# Antibody Fv variants against ribosomal protein eL27

The target was large ribosomal subunit protein eL27 from Gnathostomata.

Target sequence: MGKFMKPGKVVLVLAGGYSGHKVVIMKNIDDGTSDRPYSHALVAGIDRYPQKVTAAMGKNKITKRSKIKSFVKVYKYIHLMPTRYSVDIPLDKSVINKDIFRDPALKCKAQREAKIKFEERYKTGQNKWFFQKLRF

Starting Fv: VH: QVQLVQSGAEVKKPGASVKVSCKAFGYNFLDNLTHWVRQAPGQGLEWVGWIDNYEPFIRYAQKFQGRVTMTRDTSISTAYMELSRLRSDDTAVYYCARSLPELFFRIDSWGQGTMVTVSS VL: DIQMTQSPSSVSASVGDRVTIACQASQYIYNLLNWYQQRPGKAPQLLIYKASTLQSGVPSRFSGSGSGTDFTLTINSLQPEDFATYYCQQSNLLPYTFGGGTKLEIK

The two are predicted to dock like this:
Amino acid sequence: MGKFMKPGKVVLVLAGGYSGHKVVIMKNIDDGTSDRPYSHALVAGIDRYPQKVTAAMGKNKITKRSKIKSFVKVYKYIHLMPTRYSVDIPLDKSVINKDIFRDPALKCKAQREAKIKFEERYKTGQNKWFFQKLRF
Amino acid sequence: QVQLVQSGAEVKKPGASVKVSCKAFGYNFLDNLTHWVRQAPGQGLEWVGWIDNYEPFIRYAQKFQGRVTMTRDTSISTAYMELSRLRSDDTAVYYCARSLPELFFRIDSWGQGTMVTVSS
Amino acid sequence: DIQMTQSPSSVSASVGDRVTIACQASQYIYNLLNWYQQRPGKAPQLLIYKASTLQSGVPSRFSGSGSGTDFTLTINSLQPEDFATYYCQQSNLLPYTFGGGTKLEIK
């Protein structure tokens, strides 16, 4: 099970409001913790997916369509399904970690870090499957 | 066209095991999950579990944990469900079904079912 | 496990009627609900997923609505081929669970 949840792995959320959304593993906690005595993972994912862009579009339209709404959350492994995809998006682990849930300001900063890095990667055209909304 | 073809009906005694097969046609077996769902006579449907046909990532309903084993043979595009230590209340039609992993909630194609009868 | 309760357990109706079937979840499941049709002796067939999205090839007289805990399947202008048993199924938490079914019979 742990080999499927390594950092950088893209997994699907199976339950809750983000069911069907793609997330990247930030930190896997295979043996649990005292306050969460079950396998779980910190993830960063896409809440609102970017719109398609073309080379014919102007810079302003490309920037607007490339906007992403991100989220950070902890999931039990039972609510995650691994995919064959991984990404090497350089998310800053000093900003995105489990301590962010103690303070709404830290969580806001973590979500902003994820948003910035996802938008930068999207604009390069890399990792297209991660940024594609599977249903409309 | 998508089709799932299951092995034939089986009659077993309590304590035995049964292994049901499900052969895939008309879709890329490796790009799909295979679900198993059963239906006791005159009753509703009960999800048993799923297997990812590509890399065998498996989830079982807790009720069957320890008695069910799901496998697949990618060379013949076939999924299997084995249920051990059979009881009379395991008498049911066992269905396989498929979904895409990214659309795991859309179970859109079902096999014809395999009747398993457990009697003394 | 999430319990799914369907009502009514059976309904008699005539061709051309409008029929509604209710499904209630024991806890919040967002819009993560499927509807299936099962004709006698046949495997279930997916009608609707994510509460309201019609599966490809399903006639437009079928519709689904609801979110949270309360969901409905509506069949407008009932046809002879619609006499079957209908099941709801939640897809929010494993194990997936099904309603007890609603048998739709011809009057």
């Amino acid at each position: 099970m742990g080999k499927f949840m390594k950092p950088g792995k893209v997994v699907l959320v199976l339950a809750g409001g983000y069911s069907g959304h793609k997330v990247v593993i930030m930190k896997n906690i295979d043996d649990g913790t005292s306050d969460r005595p079950y396998s779980h993972a910190l993830v960063a994912g896409i809440d609102r997916y970017p719109q398609k862009v073309t080379a014919a579009m102007g810079k302003n339209k490309i920037t607007k369509r490339s906007k992403i709404k991100s989220f950070v959350k902890v999931y039990k492994y039972i609510h995650l399904m691994p995919t064959r995809y991984s990404v090497d998006i350089p998310l800053d682990k000093s900003v995105i970690n489990k301590d962010i849930f103690r303070d709404p300001a830290l969580k806001c900063k973590a979500q902003r870090e994820a948003k910035i890095k996802f938008e930068e990667r999207y604009k390069t055209g890399q990792n297209k499957w991660f940024f594609q909304k599977l249903r409309f | 066209q998508v089709q799932l073809v299951q092995s034939g009906a089986e009659v077993k005694k309590p304590g035995a095991s049964v292994k049901v097969s499900c052969k895939a046609f008309g879709y890329n077996f490796l790009d799909n999950l295979t679900h198993w769902v059963r239906q006791a006579p005159g009753q509703g449907l009960e999800w048993v579990g799923w297997i990812d046909n590509y890399e065998p990532f498996i989830r079982y309903a807790q009720k069957f944990q320890g008695r069910v084993t799901m496998t697949r043979d990618t060379s013949i595009s076939t999924a299997y469900m084995e249920l051990s230590r059979l009881r009379s209340d395991d008498t049911a039609v066992y269905y396989c079904a498929r979904s895409l992993p990214e659309l795991f909630f859309r179970i859109d194609s079902w096999g014809q079912g395999t009747m398993v009868t457990v009697s003394s | 496990d999430i319990q799914m309760t369907q009502s009514p357990s059976s309904v008699s109706a005539s061709v051309g009627d409008r029929v509604t079937i209710a499904c209630q979840a024991s806890q919040y499941i967002y819009n993560l609900l499927n509807w299936y049709q099962q004709r006698p002796g046949k495997a279930p067939q997916l009608l609707i997923y994510k509460a309201s999205t019609l599966q490809s090839g399903v006639p437009s007289r079928f519709s689904g609505s609801g979110s949270g805990t309360d969901f409905t399947l509506t069949i407008n202008s009932l046809q002879p081929e619609d006499f079957a048993t209908y099941y709801c199924q939640q897809s929010n938490l494993l194990p997936y669970t099904f309603g007890g079914g609603t048998k739709l019979e011809i009057k």

All structures and binding effects described here were predicted by computation, and none was measured.

## CDR-H2 and CDR-H3 beside target R84 and L134

The H:Y54->E variant was predicted to bind far less avidly than the starting design, which served as the reference until bettered. (H: and L: mark the binder's sequentially numbered heavy and light chains; target residues have no prefix.) H:Y54 had rested against R84. Glutamate could in principle pair with that arginine, but no reliable pose emerged to explain the loss.

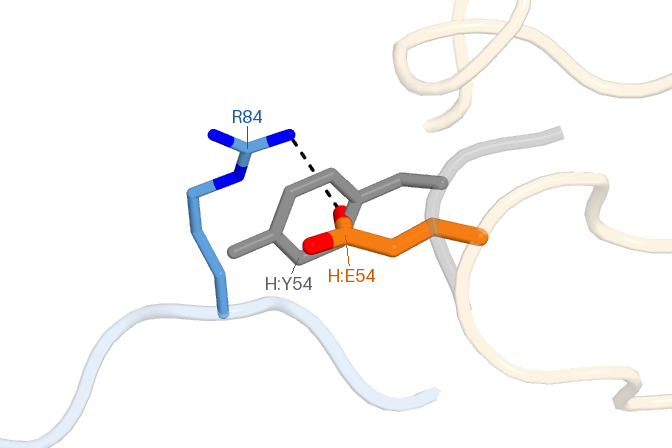
H:Y54->E beside target R84, with the old side chain gray, the new one orange and the target blue. Only one of the repeated predictions is pictured each time, with dashes for its possible hydrogen bonds; the text goes by what most predictions agree on, which may be fewer bonds.

H:L103->F was predicted to be unfavorable for binding. The leucine had lain against R135, whereas the variant could not be placed with confidence. The larger, more rigid ring may have fitted that surface poorly.

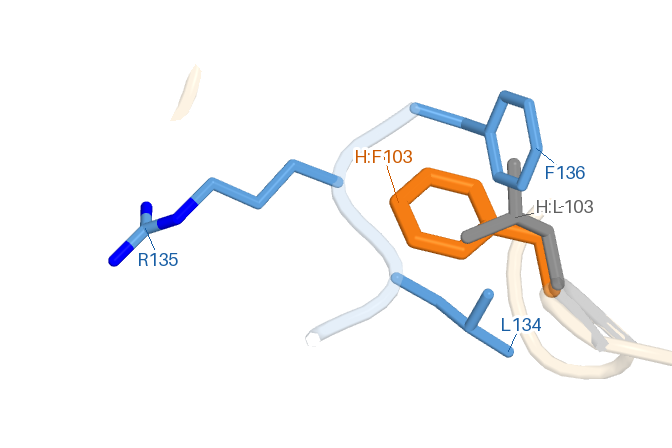
H:L103->F with target L134, R135 and F136.

As for H:E102->A with L:N92->D, the binder ended up with far worse modelled binding. H:E102 had contacted L134, and L:N92 had hydrogen-bonded to the G16 backbone. Alanine shortens the first side chain and aspartate removes the second's hydrogen-bond donor, but the resulting pose was uncertain and neither mutation could be blamed alone.

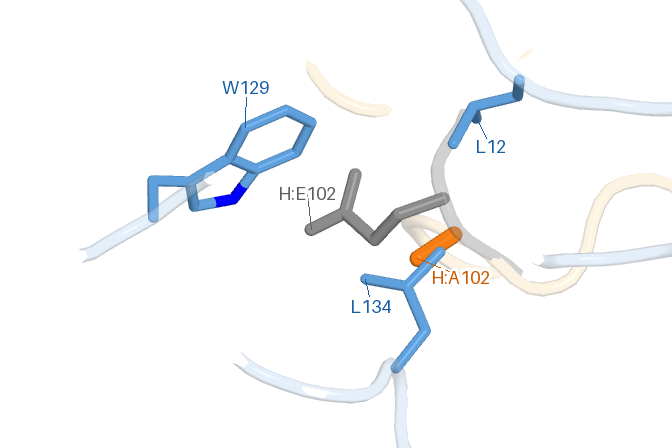
H:E102->A with target L12, W129 and L134.

Pairing H:Y54->H with H:E102->I gave a large predicted regression from the reference. The residues lying against R84 and L134 were replaced together, by a smaller polar ring and a branched hydrocarbon respectively. No dependable arrangement of the complex resulted, and their separate costs remained unknown.

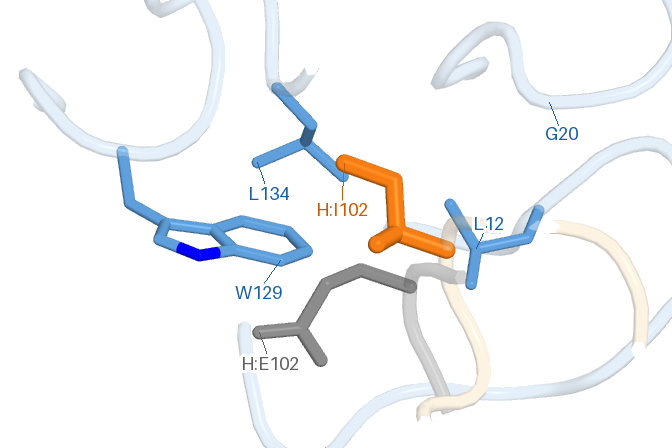
H:E102->I, overlaid on the earlier design's pose, with target L12, G20, W129 and L134.

The H:E55->R variant was expected to bind less avidly than the reference. Arginine kept the glutamate's contact with F4, reached R84 and hydrogen-bonded to the T83 backbone. Meanwhile H:F57 gained contact with F4 and lost its packing against M81. That exchange, or the positive charge near R84, may have outweighed the added contacts.

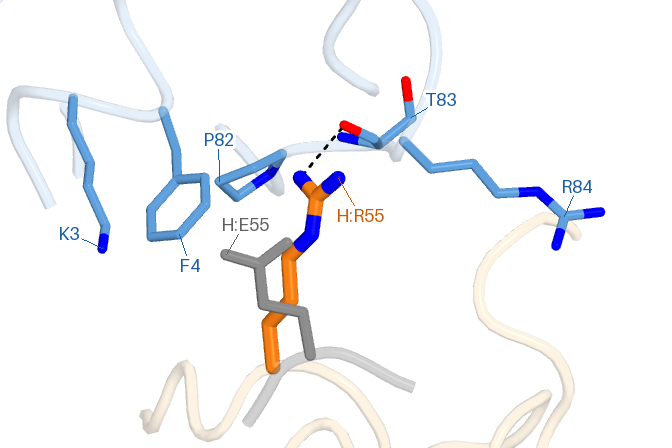
H:E55->R with target K3, F4, P82, T83 and R84.

## The heavy-chain loops around target M81 and W129

H:Y54->E with H:P101->I was computed to be highly favorable for binding, and this variant became the reference. H:E54 formed a salt bridge with R84, while H:I101, like the proline, only grazed L12 and M81. H:E102 gained packing and a hydrogen bond with W129, and H:L103 met L134, although H:R59 lost its hydrogen bonds to the Y77 and L80 backbones.

Because H:Y54->E alone had fared so poorly, isoleucine made the difference in that background. Replacing proline plausibly freed the CDR-H3 backbone to seat the neighboring residues better.

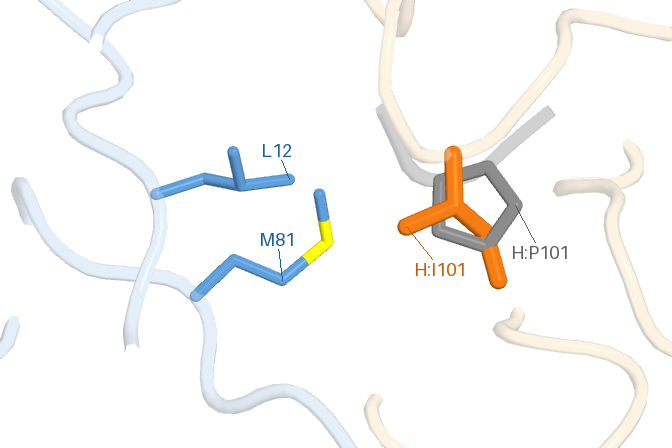
H:P101->I with target L12 and M81.

With H:E102->D, predicted binding ended up far worse. In the reference, the glutamate had paired with K22, hydrogen-bonded to W129 and lain against W129 and L134. Aspartate retained only the W129 packing. Since the charge was unchanged, the reach supplied by one extra methylene appeared to matter.

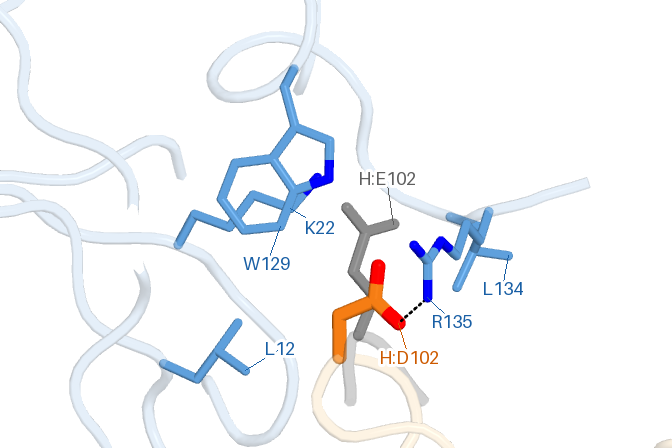
H:E102->D with target L12, K22, W129, L134 and R135.

H:D52->N was a predicted improvement on the reference and was carried forward. The aspartate had made no persistent contact; asparagine brushed M81 and P82, and H:E54 added packing against R84. A neutral amide may have been easier to accommodate between this nonpolar patch and the acidic H:E54.

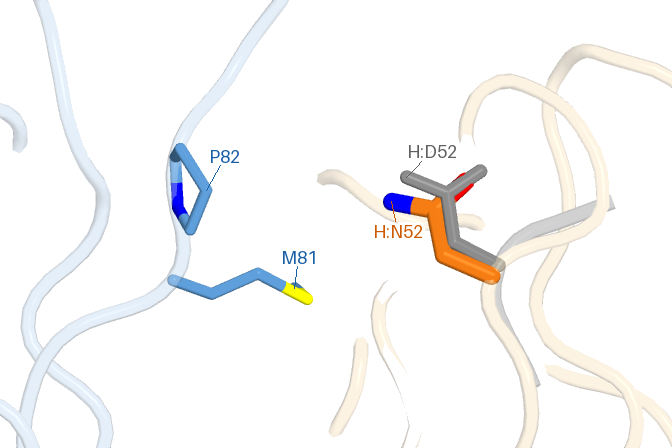
H:D52->N with target M81 and P82.

## Both chains along target L12 to G20

The variant combining H:E54->L, L:L32->N, L:T53->N and L:S91->A was expected to bind about as well as the reference, which was retained. H:L54 still lay against R84 but could form no salt bridge. L:N32 traded S19 packing for a hydrogen bond to the G16 backbone, L:N53 newly reached F136, and L:A91 skimmed S19 as well as L14. L:K50 also bonded to the S19 backbone. Light-chain gains may have offset the lost charge pair.

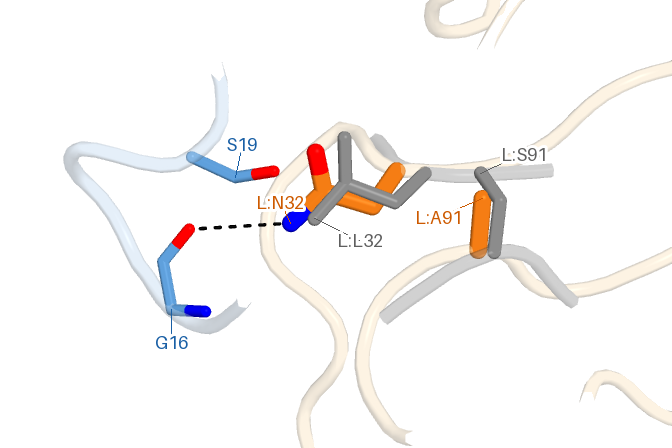
L:L32->N and L:S91->A with target G16 and S19.

Together, H:E55->R, H:F104->N, H:F105->Y and L:S91->G were predicted to be strongly unfavorable. H:F104 had nestled among L12, V13, L14, G20 and M81, whereas the other residues had made only glancing contacts. The variant gave no trustworthy pose. Removing the ring from that hydrophobic patch was a plausible cause, though it was not isolated and H:E55->R had already been costly alone.

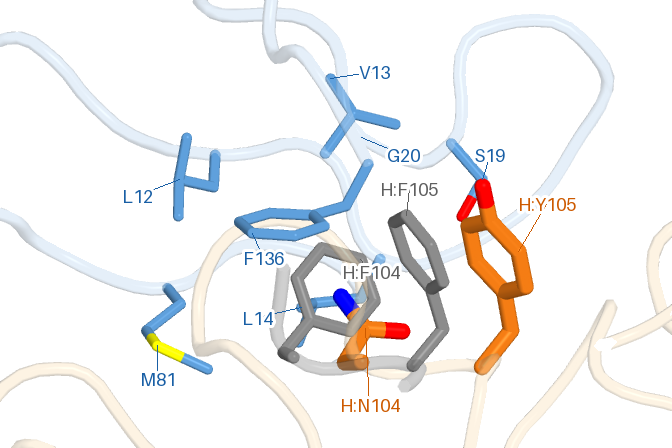
H:F104->N and H:F105->Y with target L12, V13, L14, S19, G20, M81 and F136.

As for H:R106->I, modelled binding remained about as before, and the mutation was not kept. Neither side chain engaged the target steadily, which suggested a tolerant position. A salt bridge between H:E102 and K22 reappeared without evident benefit.

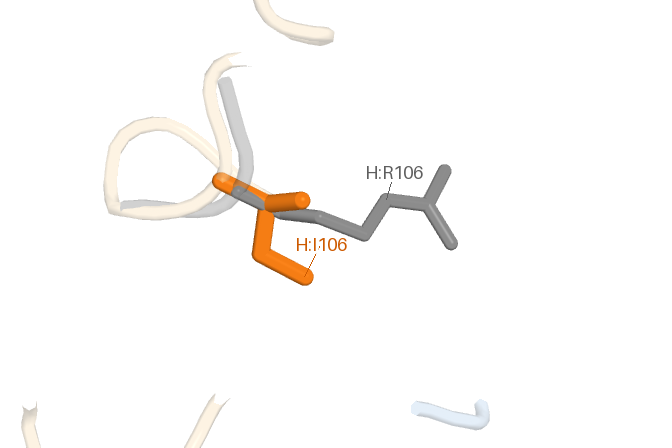
H:R106->I, with no target residue near enough to be drawn.

## The surface from target F4 to P82

The combination of H:E54->Y, H:F57->Y, H:I101->P and L:S91->A was a computed regression from the reference. H:Y57 kept the M81 and P82 contacts, adding M1 and a hydrogen bond to the L80 backbone, and H:R59 bonded to the I78 backbone. H:Y54 merely grazed R84, whose salt bridge passed to H:D31, while L:A91 stayed marginal at L14.

With proline restored, H:E102 lost its W129 hydrogen bond and H:L103 left L134. This agreed with a loop-shaping role for H:I101, although the simultaneous mutations could not establish it.

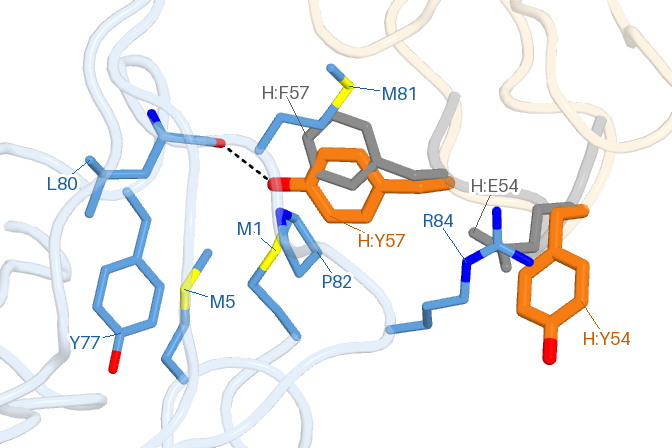
H:F57->Y and H:E54->Y with target M1, M5, Y77, L80, M81, P82 and R84.

The variant carrying H:R59->V and H:F104->Y was predicted to bind far less avidly than the reference. Valine gave up the arginine's faint contacts with M1, Y77, I78 and L80. H:Y104 hydrogen-bonded to the V13 and G20 backbones but kept only L14 from the phenylalanine's broad packing. H:W50 gained M81 and L:Y30 bonded to the G17 backbone, while H:L103 lost L134 and L:L32 lost S19. The hydroxyl may have unseated the ring, but a cost from valine could not be excluded.

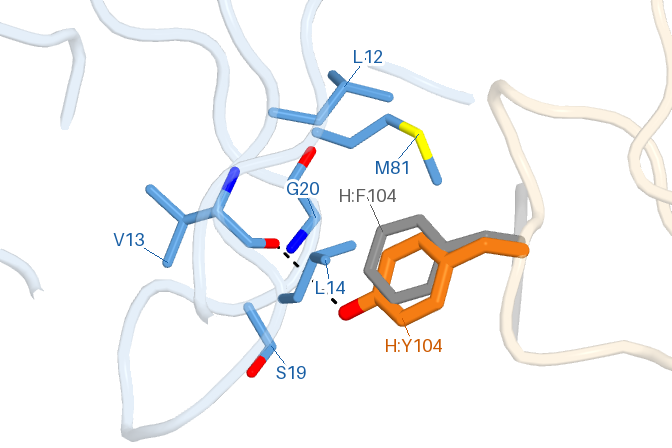
H:F104->Y with target L12, V13, L14, S19, G20 and M81.

H:E55->N was predicted to be neutral for binding and left the reference in place. A slight contact with F4 gave way to an equally slight one with P82, suggesting that the negative charge contributed little here.

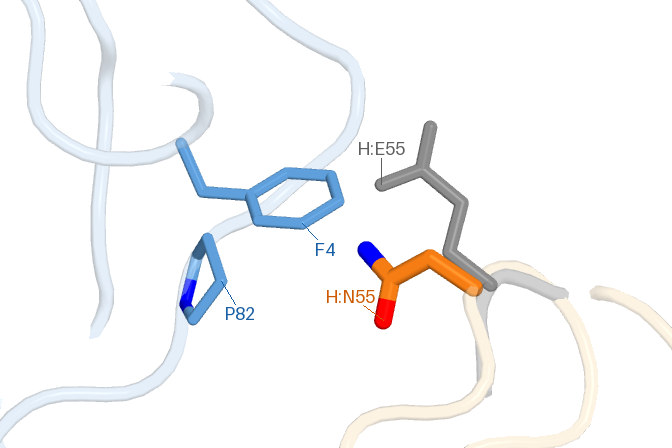
H:E55->N with target F4 and P82.

With H:E55->W, the binder was expected to bind about as well as before, and the reference again stood. The indole lay against F4, T83 and R84, where glutamate had only brushed F4, and H:E102 paired with K22. The contacts did not explain why this brought no gain.

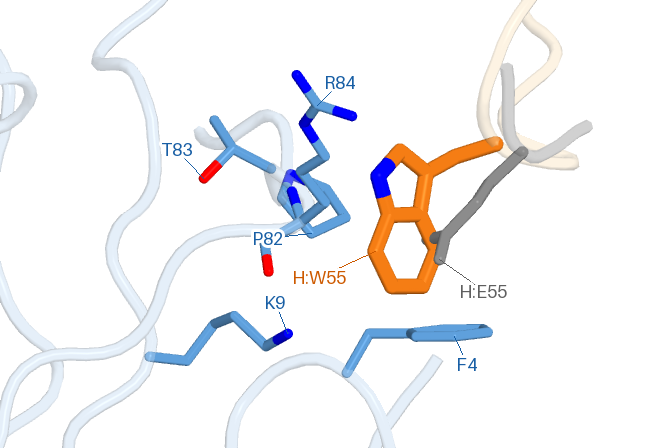
H:E55->W with target F4, K9, P82, T83 and R84.

## CDR-H3 and CDR-L1 near target R135 and G16

The set of H:D31->E, H:E55->N, H:L100->E and L:L32->N was a predicted improvement and became the reference. H:E100 formed a salt bridge with R135, where leucine had made no lasting contact, and L:N32 again exchanged S19 packing for a G16 backbone hydrogen bond. H:E31 remained clear of the target and H:N55 only skimmed F4.

Elsewhere, H:L103 moved from L134 to R135, L:K50 bonded to the S19 backbone and L:L93 met H79, while H:E54 and H:E102 lost packing against R84 and L134 respectively. The new polar contacts offered a reasonable explanation, but no single mutation could be credited.

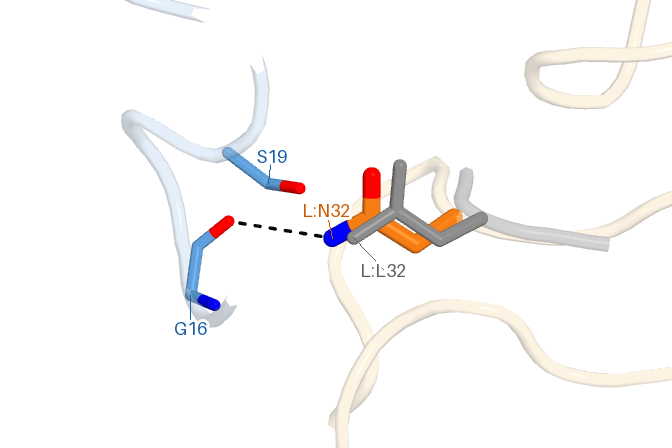
L:L32->N with target G16 and S19.

The H:I101->N variant was expected to bind less avidly than the reference. Both side chains touched L12 and M81 only lightly. However, the H:E100 salt bridge to R135 and the L:L93 contact with H79 disappeared, though H:E102 regained L134. The position again seemed to act indirectly, through the set of the loop.

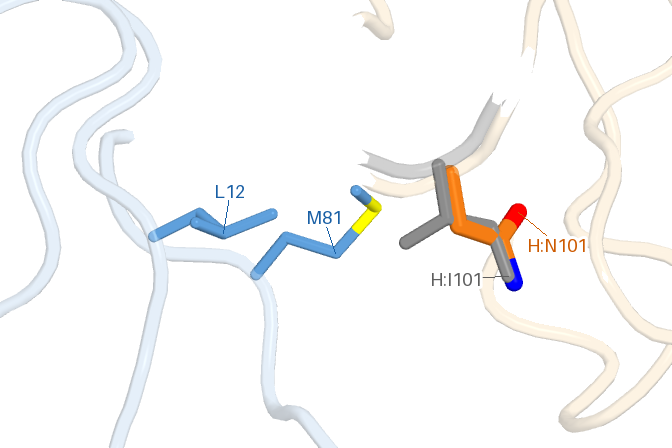
H:I101->N with target L12 and M81.

## The interface as a whole

The best design carried H:D31->E, H:D52->N, H:Y54->E, H:E55->N, H:L100->E, H:P101->I and L:L32->N. It was predicted to bind far better than the starting Fv, with a confidently modelled interface.

Its sequence: VH: QVQLVQSGAEVKKPGASVKVSCKAFGYNFLENLTHWVRQAPGQGLEWVGWINNENPFIRYAQKFQGRVTMTRDTSISTAYMELSRLRSDDTAVYYCARSEIELFFRIDSWGQGTMVTVSS VL: DIQMTQSPSSVSASVGDRVTIACQASQYIYNNLNWYQQRPGKAPQLLIYKASTLQSGVPSRFSGSGSGTDFTLTINSLQPEDFATYYCQQSNLLPYTFGGGTKLEIK

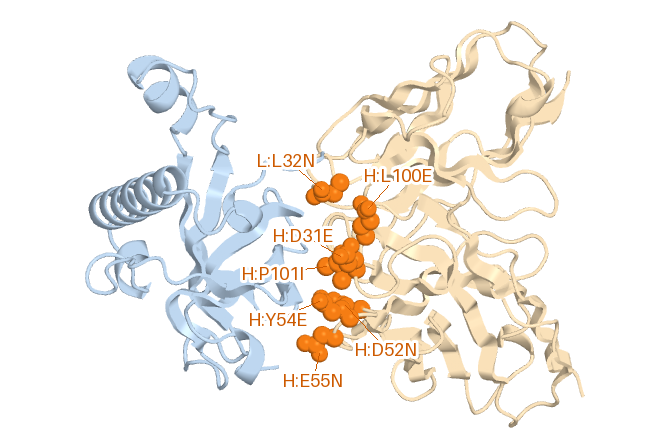
The whole final complex, with the target pale blue, the binder pale orange and side chains that differ from the start as orange spheres.

The predictions favored a hydrophobic center, with H:F104 against L12, V13, L14, G20 and M81, supported by H:W50 on L14, H:L33 on M81 and H:F57 on M81 and P82. Around it they favored glutamates: H:E54 at R84, H:E100 at R135 and H:E102 at W129. H:E54 succeeded only once H:P101 had been replaced, with isoleucine preferred to asparagine there, and neutral H:N52 was preferred to aspartate.

H:L103 and H:F105 supplied nonpolar surface for the target's C-terminal end. Along the glycine-rich loop, the hydrogen-bond donors L:N32, L:N92 and L:K50 engaged the G16 and S19 backbones, while the ring of L:Y30 covered G16 and G17.

The predictions argued against shortening H:E102, enlarging H:L103 to phenylalanine or placing arginine at H:55. Polar replacements of H:F104 also looked best avoided, although they were tested only alongside other mutations. Extra contacts at H:55 brought no predicted gain, so preserving the central packing and the arrangement of CDR-H3 appeared to matter more.